Designing a minibinder against a staphylococcal accessory regulator

A tyrosine on one of the target's helices sits in the middle of this site, with small and hydrophobic side chains to one side and a lysine-bearing loop to the other. The target is a Staphylococcus protein of the accessory regulator family, or possibly one domain of it, and the binder has 93 residues in three helices. All structures and outcomes here are model predictions, and none comes from an experiment.

Target: MKLEEALIVSNEVRKAIKRKSKLSAFDYYVWSELISIYIEQDSVIYIKSFVEGISQKTKIDKMKVVTSLKKLDYIGFIHKHKSDIDERKVYLSVDKKQYELFKDLSQSVTEQLKKLH

Starting binder: MSEEEAERYREELLEELRDFVIDFWILMKYGILSLETLRRFKELVVEFARRLVSRAGSREERRRLEREAENIAEAFRNIEEEYERLERRREER

In silico complex, binder last:
Amino acid sequence: MKLEEALIVSNEVRKAIKRKSKLSAFDYYVWSELISIYIEQDSVIYIKSFVEGISQKTKIDKMKVVTSLKKLDYIGFIHKHKSDIDERKVYLSVDKKQYELFKDLSQSVTEQLKKLH
Amino acid sequence: MSEEEAERYREELLEELRDFVIDFWILMKYGILSLETLRRFKELVVEFARRLVSRAGSREERRRLEREAENIAEAFRNIEEEYERLERRREER
Repeated sequence: MKLEEALIVSNEVRKAIKRKSKLSAFDYYVWSELISIYIEQDSVIYIKSFVEGISQKTKIDKMKVVTSLKKLDYIGFIHKHKSDIDERKVYLSVDKKQYELFKDLSQSVTEQLKKLH
Repeated sequence: MSEEEAERYREELLEELRDFVIDFWILMKYGILSLETLRRFKELVVEFARRLVSRAGSREERRRLEREAENIAEAFRNIEEEYERLERRREER
């Protein structure tokens, strides 16, 4: 794929994500990363560990990641909950319905991209 | 345009380059990004950031823009490293 084509596709992906979910590209990316953990481990992750990981990979400020997670939780795309053992610790999780929502959105974006061919 | 407005404009342009970091992470997740395209884009981003740094209006702004440019370059290197890791896993299967 040529560079010019990649830039066009990236813009179309951003537009499709916003239209179908009202998420920014960054919000979608944060959501997708948590979905990946759900797929690989079917488990929870500490919010601090997740935020650090995203910030390290992207070099984007940790508070921007935290803000995105609050939005995703508020709209019901992920869950935040306190630890039963230590209420000061916050866990992130995804349930099966939230995973299916992500899959449906991602497939819808993929279908829209096929129209570029 | 005032110098303060020009400084803000230069910072906004670097922020737009940072948005491409996220876009390319997403393209990689869809499996439609080639390593060649990623490397070419990284080169363009680095070059563009250098031009913005050269236009800094003060020593303080220049140092800030240099740090931001370095972070963006590192962010693209992180995508490149993950791409290579995924390629190795596909070869093992």

The binder's first helix makes most of the contacts, with Ile22, Trp25, Ile26 and Lys29 surrounding target Tyr29. Its second helix lies by the target's N-terminus, and its third reaches the loop around target Lys59. Substitutions always refer to the binder, and each variant is made from, and compared with, the best design so far.

1. The variant p.Ile22Val, p.Tyr30Phe, p.Ala75Gly is predicted to be neutral. Each side chain is trimmed: Val22 keeps target Ala25 and Phe26 but loses Tyr29, Thr58 and Ile60, and Gly75 only grazes the target loop. Phe30, lacking a hydroxyl, gives up the hydrogen bond to target Tyr28. These losses appear tolerable, and the starting design stays.

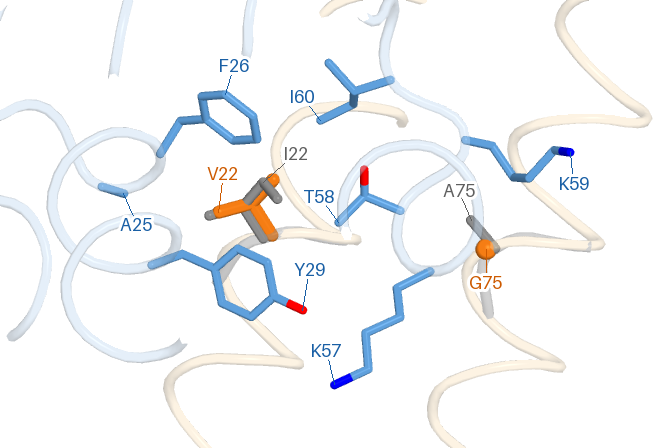
Substitutions p.Ile22Val and p.Ala75Gly near target Ala25, Phe26 and Thr58, with old side chains gray, new ones orange and target residues blue. In every panel, a dashed line is a polar contact in that particular model; the discussion ignores those that don't recur across predictions.

2. With p.Glu15Asp, p.Trp25Lys and p.Asn71Glu, the binder is predicted to bind far more weakly. Trp25 lies against target Tyr29 and Lys57, whereas Lys25 touches Tyr29 and Thr58. Trading a broad ring for a positive charge near target lysines is the likeliest cause, since position 15 has no steady contact and position 71 still meets target Lys59.

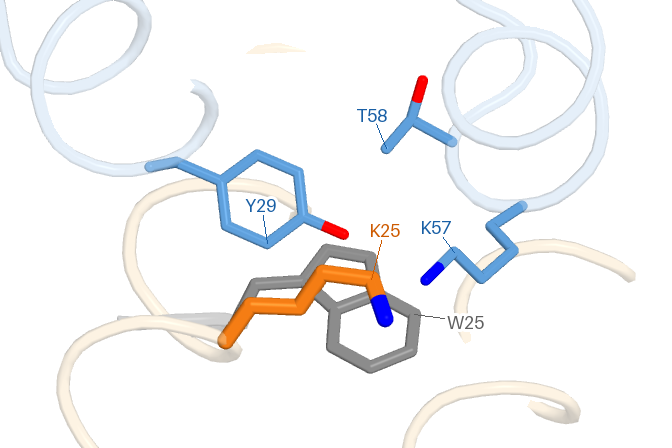
Substitution p.Trp25Lys with target Tyr29, Lys57 and Thr58.

3. Combining p.Arg18Lys, p.Ile22Val and p.Leu33Glu is predicted to be deleterious. Val22 again falls short of target Thr58 and Ile60, Lys18 stays peripheral, and Glu33 gains a hydrogen bond to target His117. Binder Tyr30 also slips off target Val109. Since Val22 is tolerated in variant 1, it may not be the cause by itself.

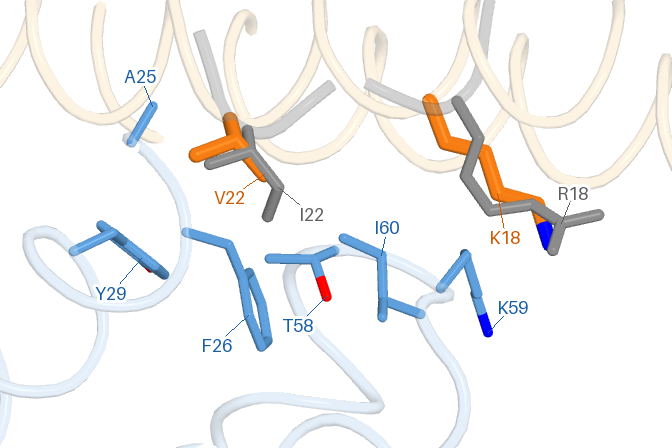
Substitutions p.Ile22Val and p.Arg18Lys near target Phe26, Thr58 and Ile60.

4. The pair p.Lys29Ser and p.Tyr30His is predicted to be neutral. Serine is too short to keep the lysine's salt bridge to target Glu33 or its contact with Tyr29 and Ser32. His30 retains the tyrosine's hydrogen bond to target Tyr28, adds one to Thr110 and rests against Ser106 and Val109. Gain and loss may cancel, and neither substitution is kept.

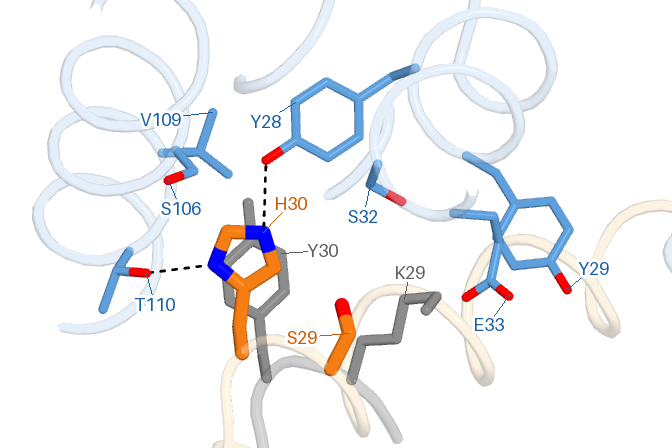
Substitutions p.Tyr30His and p.Lys29Ser with target Tyr28, Glu33 and Thr110.

5. For p.Leu27Glu with p.Lys29Pro, the predicted effect is strongly deleterious. No reliable binding arrangement emerges, so the new contacts are unknown. Glutamate puts a charge where leucine covers target Ala6 and Ser10, and proline probably disrupts the main binding helix.

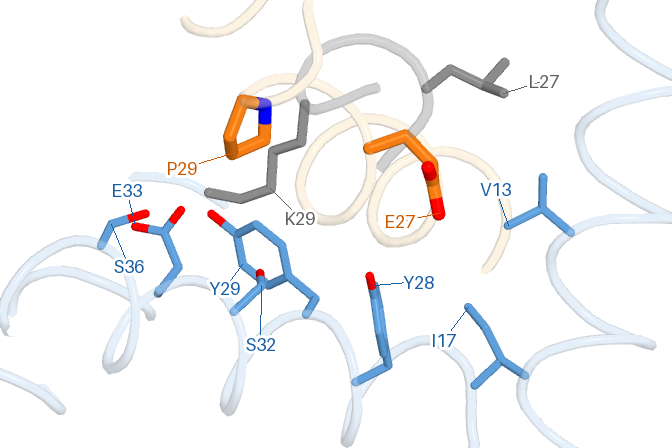
Substitutions p.Lys29Pro and p.Leu27Glu laid onto the earlier design's pose, near target Val13, Tyr29 and Glu33.

6. Together, p.Lys29Val, p.Leu33Lys and p.Arg40Glu are predicted to be strongly deleterious. The binder's placement is again uncertain. Leu33 and Arg40 only skim target Met1 and Leu3, respectively, so suspicion falls on valine, which favors helices poorly and cannot pair with target Glu33. The two charge changes could also contribute.

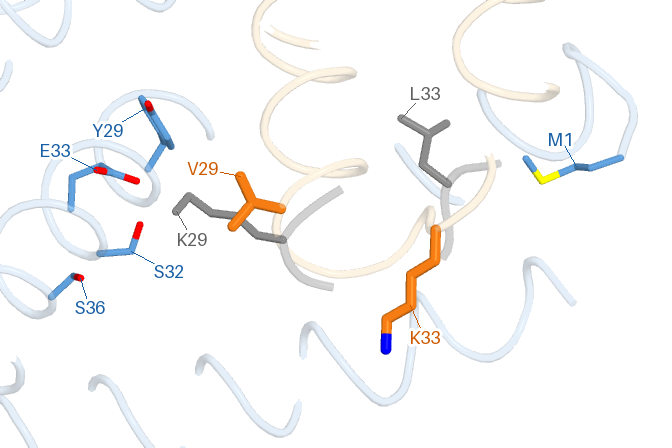
Substitutions p.Lys29Val and p.Leu33Lys with target Met1, Tyr29 and Glu33.

7. A binder carrying p.Phe20Tyr, p.Asp23Arg and p.Lys29Glu is predicted to bind much more weakly. Tyr20 still touches target Leu7, but the salt bridges give way to like-charge pairs: Arg23 sits by target Arg14, and Glu29 by target Glu33. Repulsion probably outweighs the new hydrogen bond from Arg23 to target Ser10.

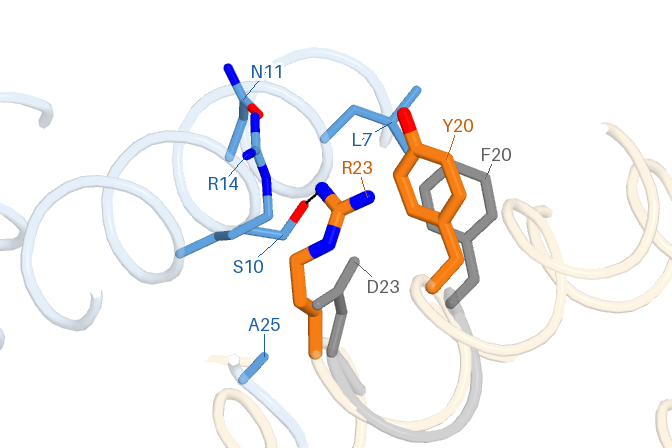
Substitutions p.Asp23Arg and p.Phe20Tyr with target Leu7, Ser10 and Arg14.

8. Introducing p.Ile22Tyr and p.Ile26Tyr is predicted to be highly deleterious. Both isoleucines fit against target Ala25 and Tyr29, with Ile22 also reaching Phe26 and Ile26 reaching Tyr28. The variant has no dependable modelled position, suggesting that this snug center cannot take both large rings.

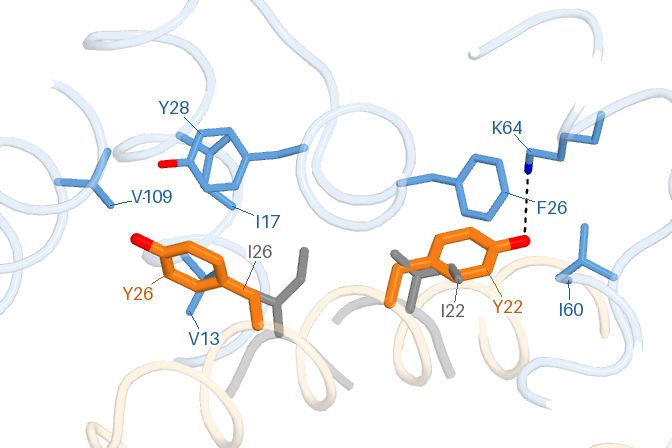
Substitutions p.Ile26Tyr and p.Ile22Tyr among target Val13, Phe26, Tyr28 and Ile60.

9. Much weaker binding is predicted for p.Glu15Thr, p.Phe20Met and p.Lys29Val. Position 15 remains off the interface and Met20 keeps target Leu7, but Val29 loses the lysine's contacts, including target Glu33. Serine loses them too in the neutral variant 4, so valine's branched shape or the accompanying substitutions may matter as well.

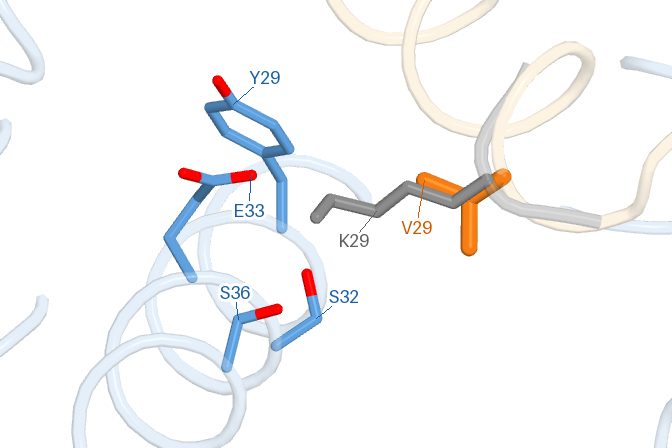
Substitution p.Lys29Val with target Tyr29, Ser32, Glu33 and Ser36.

10. The set p.Val21Ile, p.Phe24Leu, p.Trp25Met is predicted to be strongly deleterious. Ile21 makes no steady contact, Leu24 loses target Leu7, and Met25 exchanges target Lys57 for Thr58, as lysine does in variant 2. Neutral variants also lose the Leu7 contact, which points toward the missing tryptophan ring.

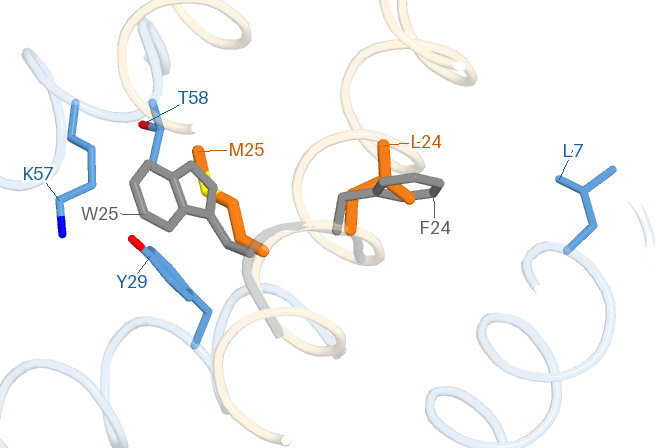
Substitutions p.Trp25Met and p.Phe24Leu with target Leu7, Tyr29, Lys57 and Thr58.

11. Taken together, p.Glu15Asn, p.Phe41Met and p.Ala75Ser are predicted to be neutral. Met41 covers target Leu3 and Leu7 as phenylalanine does, while Ser75 adds a hydrogen bond to the backbone of target Thr58. Asn15 stays clear of the target. The extra bond brings no net gain, and the starting design remains.

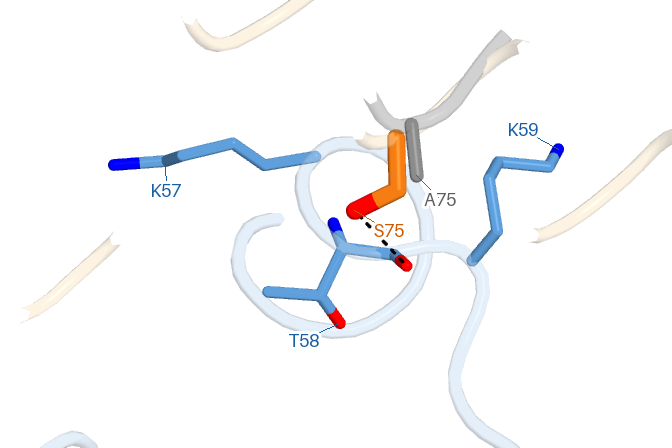
Substitution p.Ala75Ser beside target Lys57, Thr58 and Lys59.

12. With p.Trp25Tyr, p.Phe41Tyr and p.Val46Ile, the design is predicted to bind more weakly. Tyr25 keeps target Tyr29 and Lys57 with a smaller ring, and Ile46 makes no steady contact. Tyr41 moves from target Leu3 and Leu7 to Met1 and Ala6, perhaps because its hydroxyl suits the leucines poorly. Either tyrosine could be responsible.

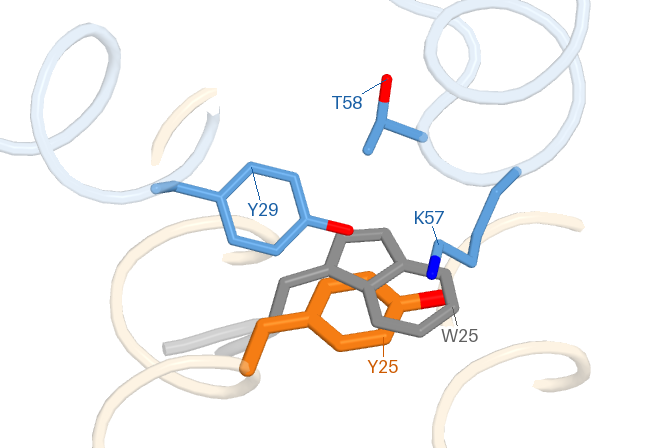
Substitution p.Trp25Tyr with target Tyr29, Lys57 and Thr58.

13. The combination p.Leu27Thr, p.Tyr30Phe, p.Phe41Leu is predicted to be severely deleterious. Thr27 trades hydrophobic contact with target Ala6 and Ser10 for a hydrogen bond to Ser10. Phe30 touches more of the target but cannot hydrogen-bond to its Tyr28, and Leu41 retains target Leu3 and Leu7. As Phe30 is tolerated in variant 1, the smaller, polar Thr27 is a plausible cause.

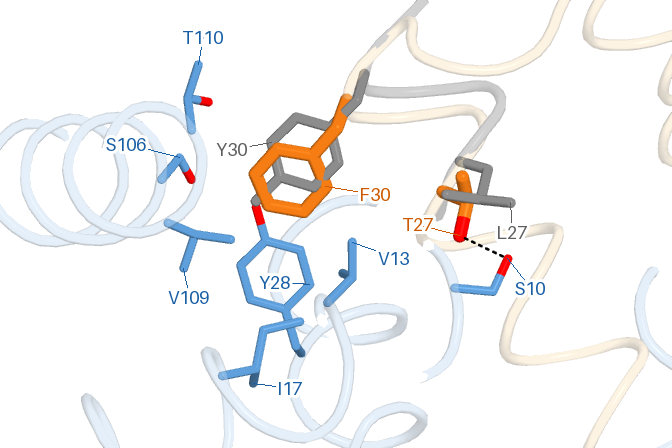
Substitutions p.Tyr30Phe and p.Leu27Thr with target Ser10, Val13, Tyr28 and Val109.

14. The variant p.Asp19Leu, p.Tyr30His, p.Ile32Leu is predicted to bind more tightly. His30 again hydrogen-bonds to target Tyr28 and Thr110, this time with binder Lys29 and its salt bridge intact. Leu32 settles against target Leu113 and Lys114, where isoleucine makes only glancing contact, and Leu19 brushes target Arg14. A better grip on the target's last helix may explain the gain. All three carry forward into the new best design so far.

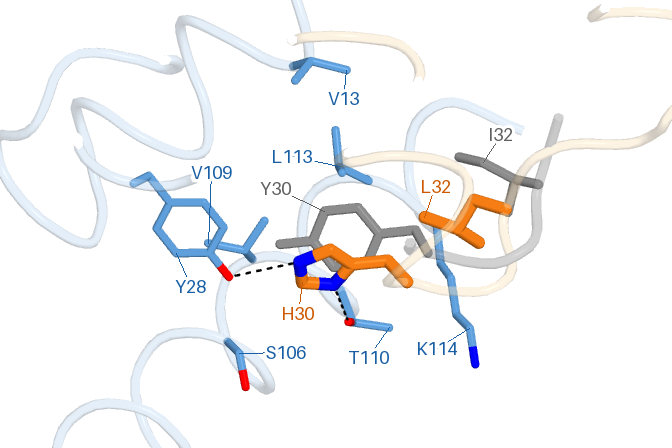
Substitutions p.Tyr30His and p.Ile32Leu with target Tyr28, Thr110, Leu113 and Lys114.

15. Adding p.Trp25Tyr, p.Lys29Ser and p.Arg39Lys is predicted to be deleterious. In this background, Lys29 hydrogen-bonds to target Ser32 and Ser36 besides pairing with Glu33, and serine loses all of that. Tyr25 keeps its target neighbors with less ring surface, while position 39 stays off the interface. The cost probably comes from position 25, position 29 or both.

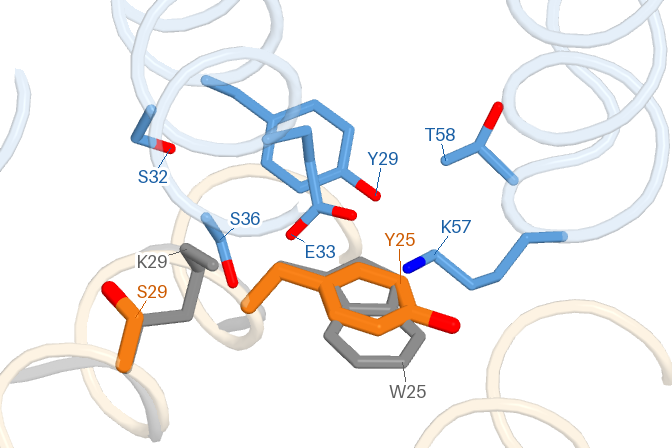
Substitutions p.Trp25Tyr and p.Lys29Ser with target Tyr29, Ser32, Glu33 and Ser36.

16. Weaker binding is predicted for p.Leu19Ala, p.Phe48Leu and p.Asn78Gln. Ala19 still brushes target Arg14, and Leu48 largely withdraws from target Leu3. The longer Gln78 loses asparagine's hydrogen bonds to the backbone of target Gln56 and Lys57, and binder Glu74 loses its salt bridge to target Lys59. The third helix seems to be less well anchored.

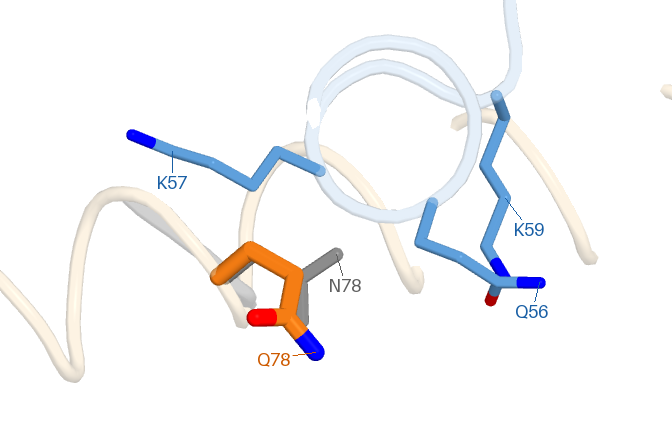
Substitution p.Asn78Gln with target Gln56, Lys57 and Lys59.

17. The pairing of p.Lys29Arg and p.Phe48Asn is predicted to be neutral. Arginine preserves the salt bridge to target Glu33, though it loses the hydrogen bonds to the target serines and approaches the like-charged Lys57. Asn48 hardly reaches target Leu3, suggesting that this contact is dispensable and that Gln78 matters more in variant 16. Neither is kept.

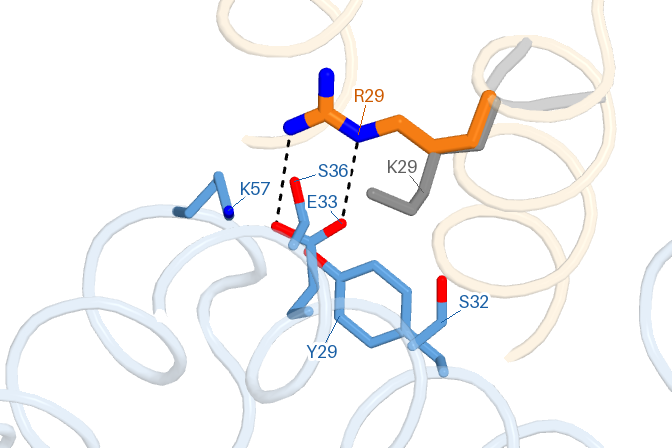
Substitution p.Lys29Arg with target Ser32, Glu33, Ser36 and Lys57.

18. Making p.Phe20Ile and p.Leu44Val is predicted to be beneficial. Ile20 holds the same target Leu7 and Ser10 as phenylalanine, and Val44 adds target Leu3 to Met1 and Lys2. Binder Phe24 gains target Ala6, and Phe41 gains target Glu5 and Val9. The smaller side chains may let the target's first helix seat more closely. Both join the best design so far.

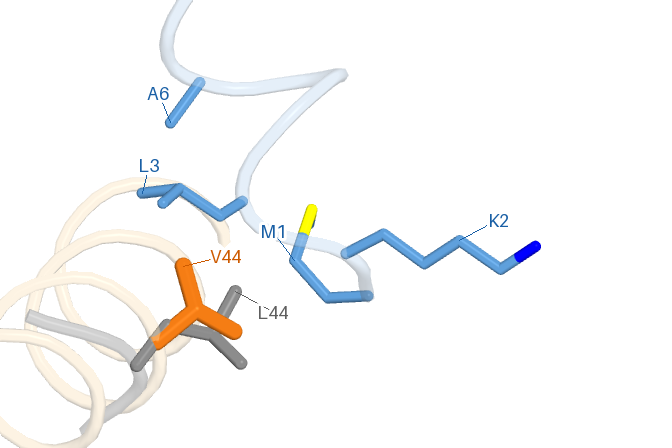
Substitution p.Leu44Val with target Met1, Lys2, Leu3 and Ala6.

19. The substitutions p.Glu11Ala and p.Val44Gly are predicted to be neutral. Position 11 has no steady contact, and Gly44 gives up most of valine's contact with the target's N-terminus. Binder Arg40 forms a salt bridge with target Glu5, and Glu43 meets target Lys2, which may compensate. Neither substitution is kept.

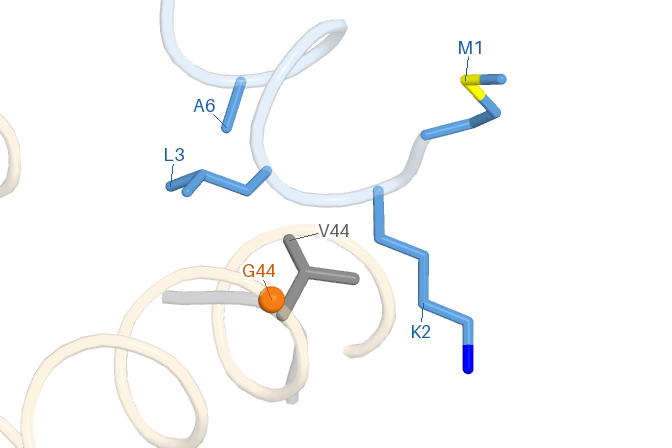
Substitution p.Val44Gly with target Met1, Lys2, Leu3 and Ala6.

The overall best is variant 18, which carries p.Asp19Leu, p.Phe20Ile, p.Tyr30His, p.Ile32Leu and p.Leu44Val. It has a confidently modelled interface and is predicted to bind more tightly than the starting design.

Final binder: MSEEEAERYREELLEELRLIVIDFWILMKHGLLSLETLRRFKEVVVEFARRLVSRAGSREERRRLEREAENIAEAFRNIEEEYERLERRREER

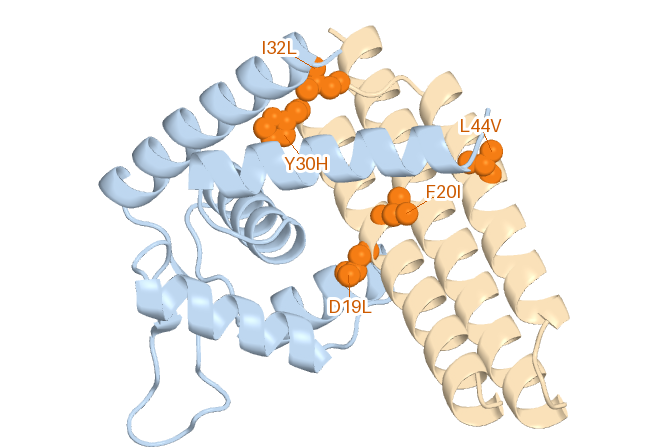
The final complex, with the target pale blue, the binder pale orange and side chains that differ from the start as orange spheres.

Every variant combines substitutions, so preferences at single positions remain inferences. At the center, the predictions favor compact hydrophobic side chains at binder positions 22 and 26 and tryptophan at 25, all around target Tyr29, with leucine at 27. Beside them, they favor matched charges: Asp23 facing target Arg14, and lysine or arginine at 29 facing target Glu33.

Toward the edges, they favor His30 bridging target Tyr28 and Thr110, Leu32 against target Leu113, and Asn78 bonding to the backbone of target Gln56 and Lys57. The target's first helix appears to suit modest aliphatic side chains at binder positions 20 and 44, with phenylalanine or methionine at 41. The changes to avoid, on these predictions, are reversing the paired charges, putting large rings at both 22 and 26, replacing Trp25, making position 27 polar, and placing proline or valine at 29.